# Fitting an antibody to a Campylobacter toxin

How does an antibody grip a surface where charged and greasy side chains lie side by side? Covering a hydrophobic group is usually favorable, but covering a charge strips away its water and calls for a polar partner in return. This site on a plasmid addiction system poison protein from Campylobacter poses both problems at once.

Target sequence: MSYKLEFDSNVTKDFKLIGKNEAKNILAFLENFIQDFNEELEKQLLINERLKALKGEWYGFYRLKYRSFRVIYKKEKEKLVIFVVRVGNRKNVYK

Starting antibody Fv: VH: QVQLVQSGAEVKKPGASVKVSCKASGYNFTDHAIHWVRQAPGQGLEWMGYIIPRFGAIKYNEKFRGKATMTSDTSASTAYMELSSLRSDDTAVYYCARGIPFSSAMDYWGQGTTVTVSS VL: DIVMTQSPSTLSASVGDRVTITCKASQDIEKYLAWYQQKPGKAPKLLISDADSLESGVPSRFSGSGSGTEFTLTISSLQPDDFATYFCQQGYSRSHTFGQGTKLEIK

Computed backbone of the complex, before any changes:
């Protein structure tokens, strides 16, 4: 039982801002991330703060750290989907 | 520059409805929540709810569930709030405000729309 | 709902005074706390986000501190332009709440 990676249509703009080479690295990271994604990995990442459950109006979304980049996603458990909605460096992703 | 411009003042009779608009400019409309906040005469601020236009995701303050309906039109960069079955205690200034992602503070506010409900 | 309680409700002070307004949350809200200034007939203006982050264009005499359940807004040297009502707001839960407000009157 494995999760699939899906992207919001607006993430294309995020990748354009990041640039082709870094976008490839982020995509490879995300593909590796979802290969073994499960609730136990999620808990470990939350404990070490590489993953954070967002609050307020972003409730139900998560922020995943990768180097200087941040990935914002929503977990759709019933569909087994990690739905990515934003990608950017730490300065831009929160705008 | 980020700007939120609201529709003009409204005077209504009890039982009517009103739809307040909030037109956004100067930023990507779909990337921020729009909050609605009311202020009755001489009173404090009361949060009514938000809409996230990108997803159509809505959270109401439960006090206003069934009273308020929040929508948005992405092509017009405009958020709307409709109030139904108006009563005299719905008399207030209604603000829209842009949410800052993740902090959920409200960094830009509309000028407010006065809704007066009188018999 | 997270209840936000401000104190004092009304504060009288003179130009040049150091002024402190407090805001207590009914549960831990981390640093998801904002401060707003509102003048009569005007929309609120965001002063501070994330408990202590000063917004662009806000005078440096304004500062915020706190985390968890107790927060303060400080004006280091009160100016005539600071006469207003101040609100805190939590953004931790999906159902946001404001404090009841603190009216700052210049004596």
């Amino acid at each position: 039982m494995s999760y699939k990676l899906e992207f919001d249509s607006n993430v294309t703009k995020d990748f354009k801002l990041i640039g082709k080479n870094e976008a490839k690295n982020i995509l490879a990271f995300l593909e590796n991330f979802i290969q073994d994604f499960n609730e136990e990995l999620e808990k470990q990442l939350l404990i070490n703060e590489r993953l954070k459950a967002l609050k307020g109006e972003w409730y139900g979304f998560y922020r995943l750290k990768y180097r200087s980049f941040r990935v914002i996603y929503k977990k759709e458990k019933e569909k087994l989907v990690i739905f990515v909605v934003r990608v950017g460096n730490r300065k831009n992703v929160y705008k | 520059q980020v700007q939120l411009v609201q529709s003009g003042a409204e005077v209504k009779k009890p039982g009517a409805s009103v739809k307040v608009s909030c037109k956004a400019s100067g930023y990507n409309f779909t990337d921020h929540a729009i909050h609605w906040v009311r202020q009755a005469p001489g009173q404090g601020l009361e949060w009514m709810g938000y809409i996230i236009p990108r997803f159509g995701a809505i959270k109401y303050n439960e006090k206003f569930r069934g009273k308020a309906t929040m929508t948005s039109d992405t092509s017009a960069s405009t958020a709307y709030m409709e109030l139904s079955s108006l009563r005299s205690d719905d008399t207030a200034v209604y603000y829209c405000a842009r949410g800052i992602p993740f902090s959920s503070a409200m960094d830009y506010w509309g000028q407010g729309t006065t809704v007066t409900v009188s018999s | 709902d997270i209840v936000m309680t401000q104190s004092p409700s009304t504060l009288s002070a003179s130009v040049g005074d150091r002024v402190t307004i407090t805001c207590k949350a009914s549960q831990d809200i981390e640093k998801y706390l904002a401060w707003y200034q509102q003048k009569p007939g005007k929309a609120p203006k965001l002063l501070i986000s994330d408990a202590d982050s000063l917004e662009s264009g806000v005078p440096s005499r304004f500062s915020g501190s706190g985390s968890g359940t107790e927060f303060t807004l400080t004006i280091s040297s009160l100016q005539p332009d600071d006469f207003a009502t101040y609100f805190c707001q939590q953004g931790y839960s999906r159902s946001h709440t404001f404090g009841q407000g603190t009216k700052l009157e210049i004596k």

Every structure and effect reported here is predicted by computer, not measured. Each step alters the incumbent, the best design so far, and is judged against it. Antibody residues are marked VH or VL and numbered sequentially along each chain; unmarked residues belong to the target.

## The loop around target Gly56

Do VL Y32D and VL S93G help or harm binding? They are predicted to harm it greatly. In the incumbent, VL Tyr32 of CDR-L1 rests against target Lys55, and VL Ser93 grazes Gly56. An aspartate might seem a natural partner for lysine, but the variant cannot be placed reliably, so there is no evidence of such a pairing.

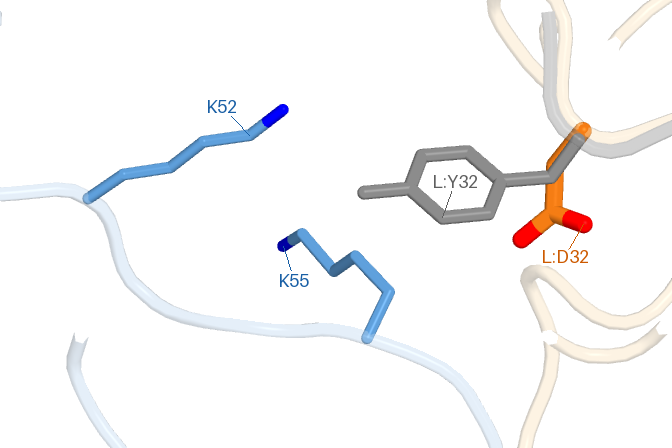
VL Y32D overlaid on the earlier pose near Lys52 and Lys55, with the old side chain gray, the new one orange and target residues blue. In every panel, a dashed line is a polar contact in that particular model; a bond that most other predictions lack is treated as absent in the text.

Does binding get better or worse with VH Y50H and VL R94W? Much worse, by prediction. VH Tyr50 of CDR-H2 lies against target Glu57, and VL Arg94 of CDR-L3 against Tyr59. One side chain shrinks while the other trades charge for bulk, and without a dependable pose neither can be singled out.

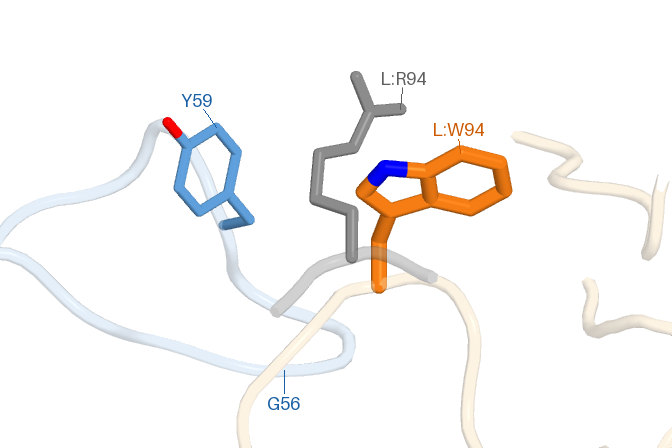
VL R94W beside target Gly56 and Tyr59.

Are VH I100D and VL G91S a gain or a loss? A predicted gain, and both are carried forward. VL Gly91 only brushes the target, whereas VL Ser91 forms a backbone-to-backbone hydrogen bond with Gly56. VH Asp100, like the isoleucine it replaces, makes little contact.

The antibody also shifts: VH Ala33 and VH Ile52 settle against Trp58, and VH Asp31 against Arg86. Meanwhile VH Phe102 leaves Leu54 and Tyr94, and VH Ser104 loses its bond to the Glu57 backbone. The benefit may lie in this reseating as a whole.

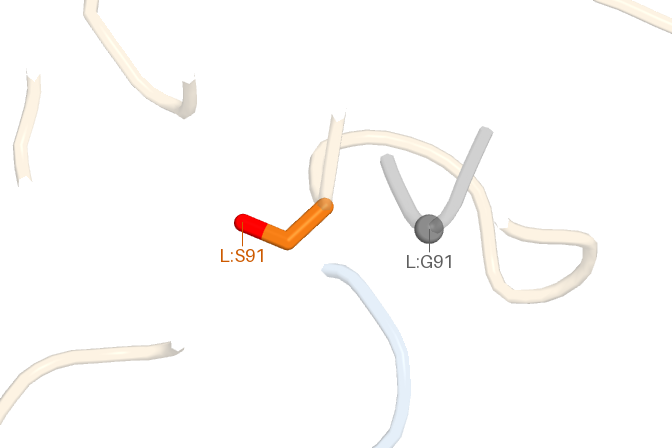
The VL G91S substitution in close-up.

## Around target Trp58 and the basic side chains

Which way do VH D31G and VH G99A move affinity? Neither way; predicted affinity is about level, and the incumbent stays. VH Asp31 gives up its salt bridge to Arg86 but also stops crowding the like-charged Asp14, while VH position 99 remains marginal. In a shifted pose, VH Asn28 hydrogen-bonds to Asn10 and Asp14, and VH Ala33 slips off Trp58. These changes plausibly cancel.

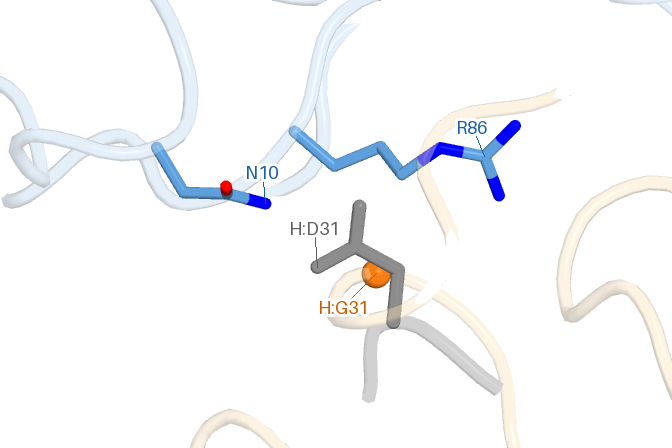
VH D31G with target Asn10 and Arg86.

Do VH G99H and VH S103R help or harm? They do severe harm to predicted binding. In the incumbent's CDR-H3, VH Gly99 skims Glu57 and Trp58, and VH Ser103 skims Arg63. Both replacements need more room, and the new arginine could repel Arg63, though no trustworthy pose is available to confirm this.

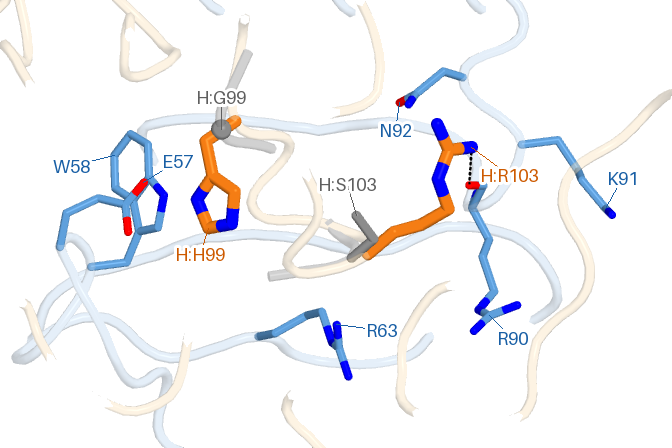
VH G99H and VH S103R among target Glu57, Trp58, Arg63, Arg90, Lys91 and Asn92.

Is binding better or worse with VH A33W, VL L54Q and VL S56W? It is expected to be far worse. Little VH Ala33 sits against Trp58, while the two CDR-L2 residues only brush the region around Asn92. A tryptophan may not fit where alanine does, but the pose is uncertain and any of the three could contribute.

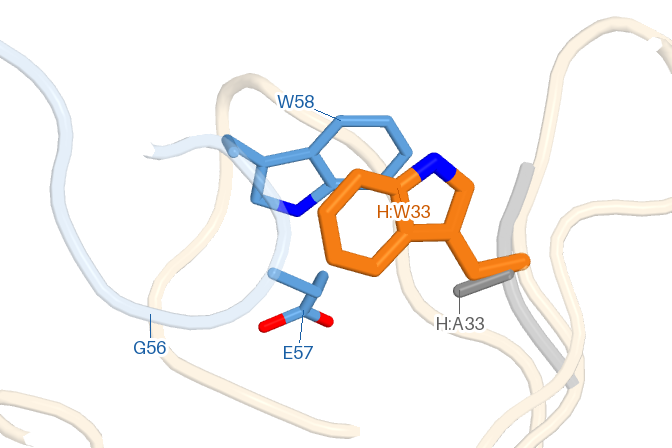
VH A33W overlaid on the earlier pose, with target Gly56, Glu57 and Trp58.

Would VL E30T with VL D50N be a gain or a loss? A loss, as modelled. VL Asp50 of CDR-L2 forms salt bridges with Lys52 and Arg63, whereas VL Glu30 hardly reaches Lys55. Neither replacement holds a steady contact. Asparagine keeps roughly the shape of aspartate without its charge, so the missing bridges are the likelier cause.

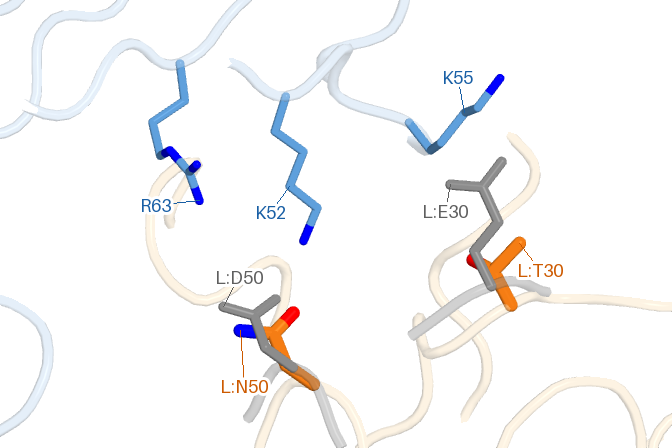
VL D50N and VL E30T with target Lys52, Lys55 and Arg63.

In which direction do VH D100E and VL Y32Q shift affinity? Downward; predicted affinity drops steeply. VL Tyr32 now lies along Lys52 and Lys55 and hydrogen-bonds to the Ala53 backbone, while VH Asp100 lightly touches Trp58 and Lys91. Losing the ring or lengthening the acid could disturb the fit, but the variant has no clear pose to examine.

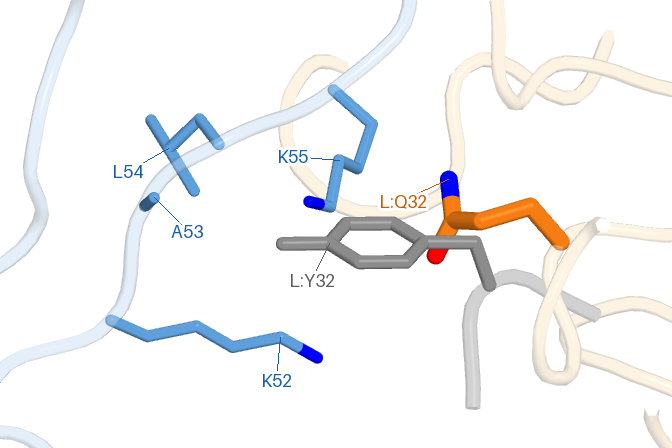
VL Y32Q beside target Lys52, Ala53, Leu54 and Lys55.

## The strand face and its neighboring loop

Do VH N28T, VH R54K and VH F102M help or harm? They help in the prediction, and all three join the incumbent. VH Met102 keeps the phenylalanine's backbone bond to Arg63 and its packing against Arg70, Ile72, Arg86, Val87 and Gly88. VH Lys54 retains the salt bridge to Asp8 but drops a bond to the Val85 backbone, and VH Thr28 stays peripheral.

Nearby, Arg86 gains a hydrogen bond from VH His32 and switches its salt bridge from VH Asp31 to VH Asp100. Flexible methionine may follow the strands more comfortably than a rigid ring, though its effect is not isolated.

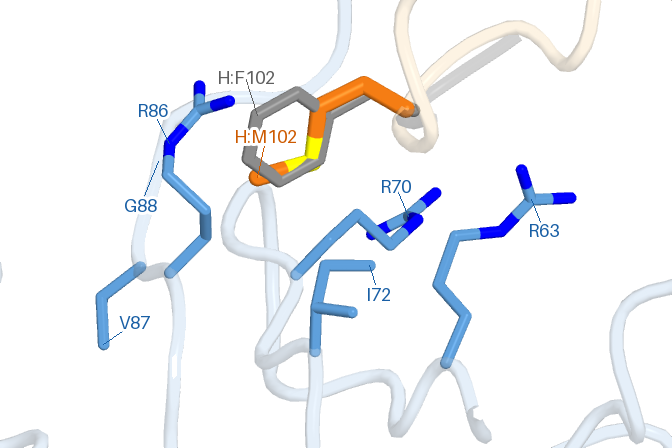
VH F102M with target Arg63, Arg70, Ile72, Arg86, Val87 and Gly88.

Does binding improve or worsen with VH F55W, VH R98Y and VL S91T? It is predicted to worsen sharply, leaving no reliable pose. In the incumbent, VH Phe55 meets Phe61, VL Ser91 bonds to Gly56, and VH Arg98 has no lasting target contact. The larger ring might crowd Phe61, or replacing the arginine might reshape the base of CDR-H3.

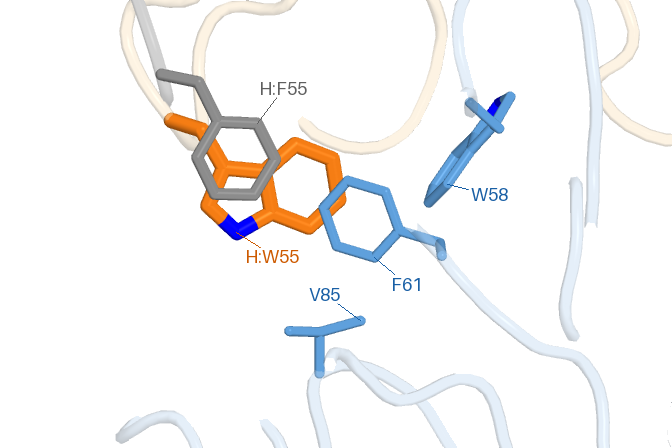
VH F55W near target Trp58, Phe61 and Val85.

Do VH D100K and VL H96Q amount to a gain or a loss? A large computed loss. Reversing the charge of VH Asp100 removes its salt bridge to Arg86, and VL Gln96 lacks the histidine's hydrogen bond to Glu57. The antibody moves, and VH Asp31 and VH His32 also lose contacts with Arg86. Repulsion between the new lysine and that arginine is one reasonable explanation.

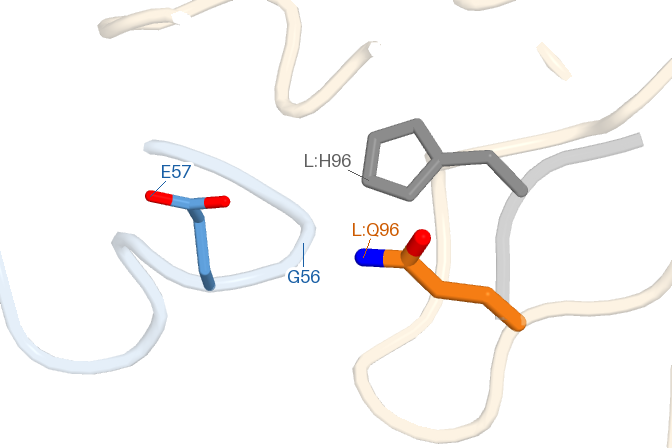
VL H96Q with target Gly56 and Glu57.

Where do VH F55Y and VL S91L take affinity? Neither up nor down appreciably, by prediction, so the incumbent stands. VH Tyr55 rests on Phe61 as the phenylalanine does, and VL Leu91 preserves the bond to Gly56. That bond uses only backbone atoms, which may explain why such a different side chain is tolerated.

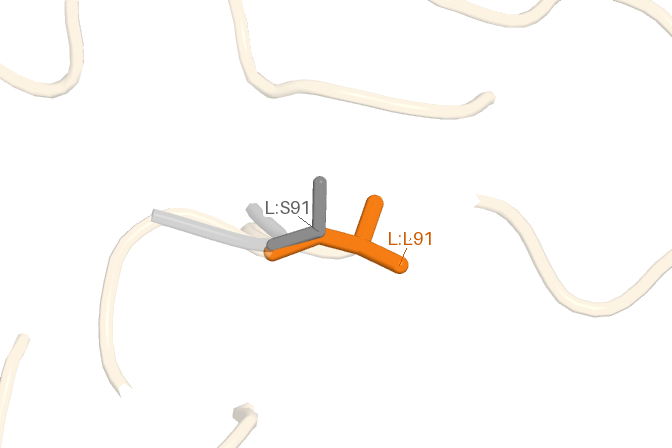
The VL S91L substitution in close-up.

## Partners for target Arg86, Lys52 and Arg63

Do VH H32F and VL Y32N help or harm? They are predicted to help, and both are kept. VH Phe32 packs against Arg86 in place of the histidine's hydrogen bond, and aromatic faces generally suit arginine's flat, charged end. VL Asn32 gives up the Ala53 bond but still touches Lys55 and now hydrogen-bonds to Lys52.

Either substitution could supply the gain. Aspartate and glutamine at VL position 32 appear in heavy losses, so polarity alone seems an insufficient explanation.

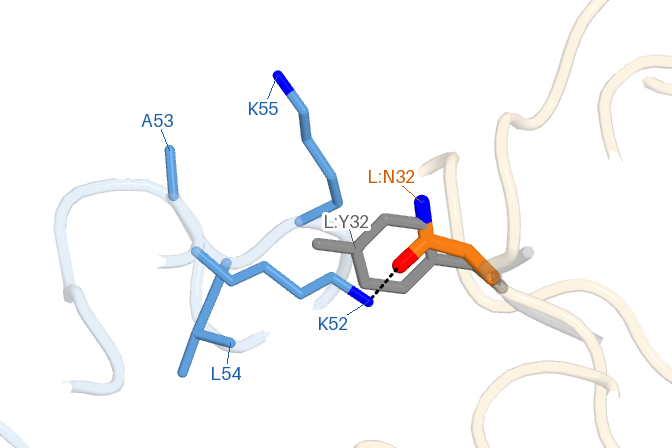
VL Y32N beside target Lys52, Ala53, Leu54 and Lys55.

Is binding better or worse after VH P101T and VL L54I? Far worse, as computed. VH Pro101 nestles against Trp58 and Ile72, with a backbone bond to Arg63. Threonine keeps all this and adds contacts with Leu54 and Arg86. VL position 54 loses only a glancing touch on Arg90, and VH Asp31 stops packing against Asn10. The contacts do not explain so large a drop; proline's rigidity may be what matters.

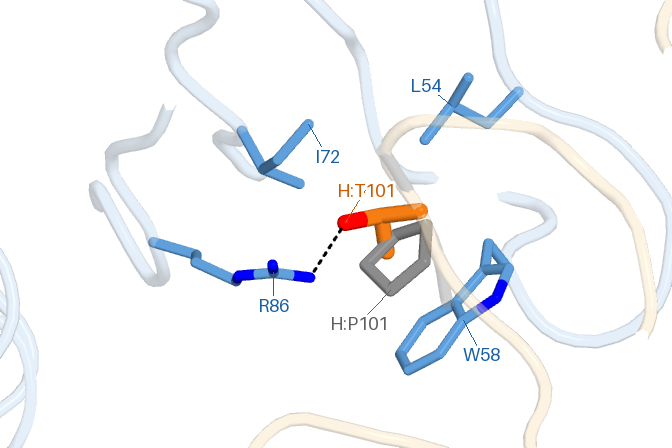
VH P101T among target Leu54, Trp58, Ile72 and Arg86.

Are VH K54R, VH P101I and VL H96K a gain or a loss? A heavy predicted loss, with no settled pose. Arginine at VH position 54 pairs with Asp8 in earlier incumbents, just as lysine does now. Suspicion therefore falls more on replacing the proline beside Trp58 and the histidine that bonds to Glu57.

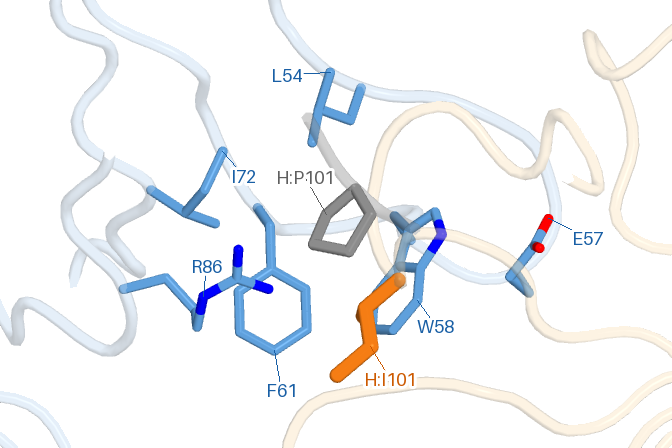
VH P101I overlaid on the earlier pose, with target Leu54, Glu57, Trp58, Phe61, Ile72 and Arg86.

Which way does affinity go with VH F32Q and VL D50Y? Downward; modelled affinity falls a long way. This step removes both the ring lying on Arg86 and the acid bridging Lys52 and Arg63. The variant's placement is unresolved, but the result fits the earlier loss when VL Asp50 is neutralized.

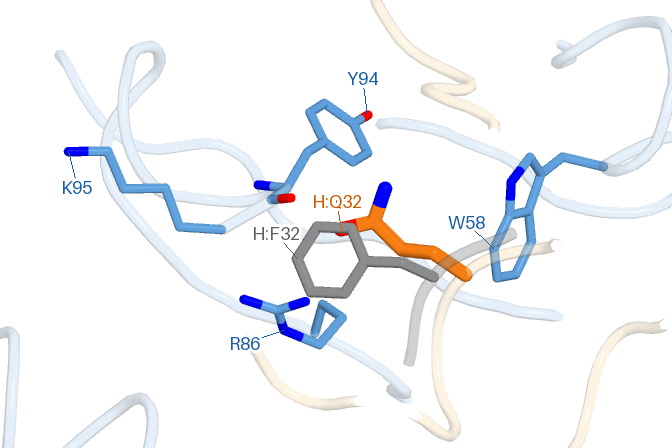
VH F32Q with target Trp58, Arg86, Tyr94 and Lys95.

Do VH P101D and VH M102F help or harm? They harm predicted binding badly, and no convincing pose emerges. Phenylalanine covers the same strand surface as VH Met102 in an earlier incumbent, making the aspartate the stronger suspect. It would loosen the loop and put a charge where proline meets hydrophobic Trp58 and Ile72.

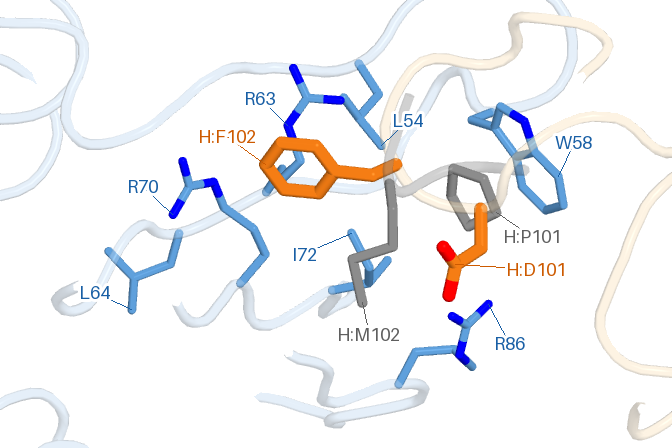
VH M102F and VH P101D overlaid on the earlier pose, with target Leu54, Trp58, Arg63, Leu64, Arg70, Ile72 and Arg86.

## The whole interface

The best design carries N28T, H32F, R54K, I100D and F102M in VH, with Y32N and G91S in VL. It is predicted to bind far better than the starting antibody, and its interface is modelled with confidence.

Final sequence: VH: QVQLVQSGAEVKKPGASVKVSCKASGYTFTDFAIHWVRQAPGQGLEWMGYIIPKFGAIKYNEKFRGKATMTSDTSASTAYMELSSLRSDDTAVYYCARGDPMSSAMDYWGQGTTVTVSS VL: DIVMTQSPSTLSASVGDRVTITCKASQDIEKNLAWYQQKPGKAPKLLISDADSLESGVPSRFSGSGSGTEFTLTISSLQPDDFATYFCQQSYSRSHTFGQGTKLEIK

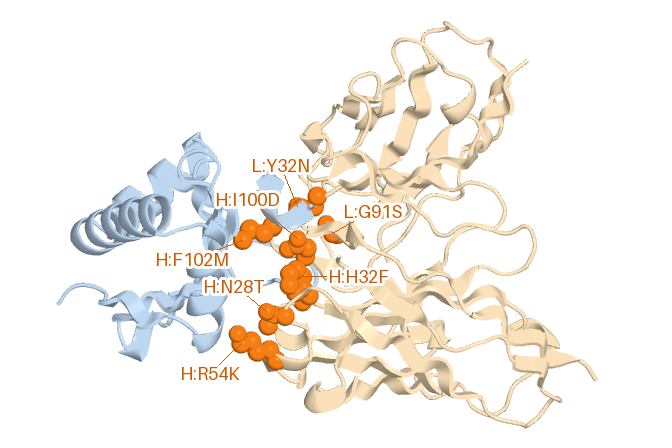
The final complex, with the target pale blue, the antibody pale orange and side chains that differ from the start as orange spheres.

At the center, the predictions favor a hydrophobic CDR-H3, with proline at VH 101 against Trp58 and Ile72 and methionine at VH 102 across the strands. They also favor a small residue at VH 33 beside Trp58, and phenylalanine or tyrosine at VH 55 against Phe61.

Around that center, the favored design gives the target's charges partners. Arg86 receives aspartate at VH 100 and an aromatic ring at VH 32, Lys52 and Arg63 share VL Asp50, and Asp8 meets a basic residue at VH 54. VH His35 and VL His96 hydrogen-bond to Glu57, VL Asn32 to Lys52, and the backbones of VL 91 and VL 92 to Gly56.

Because the substitutions come in groups, each single-position preference is an inference. With that caution, the predictions argue against replacing VH Pro101 or VL His96, neutralizing VL Asp50, lengthening VH Asp100 or reversing its charge, and forcing bulk into VH positions 33, 99 and 103.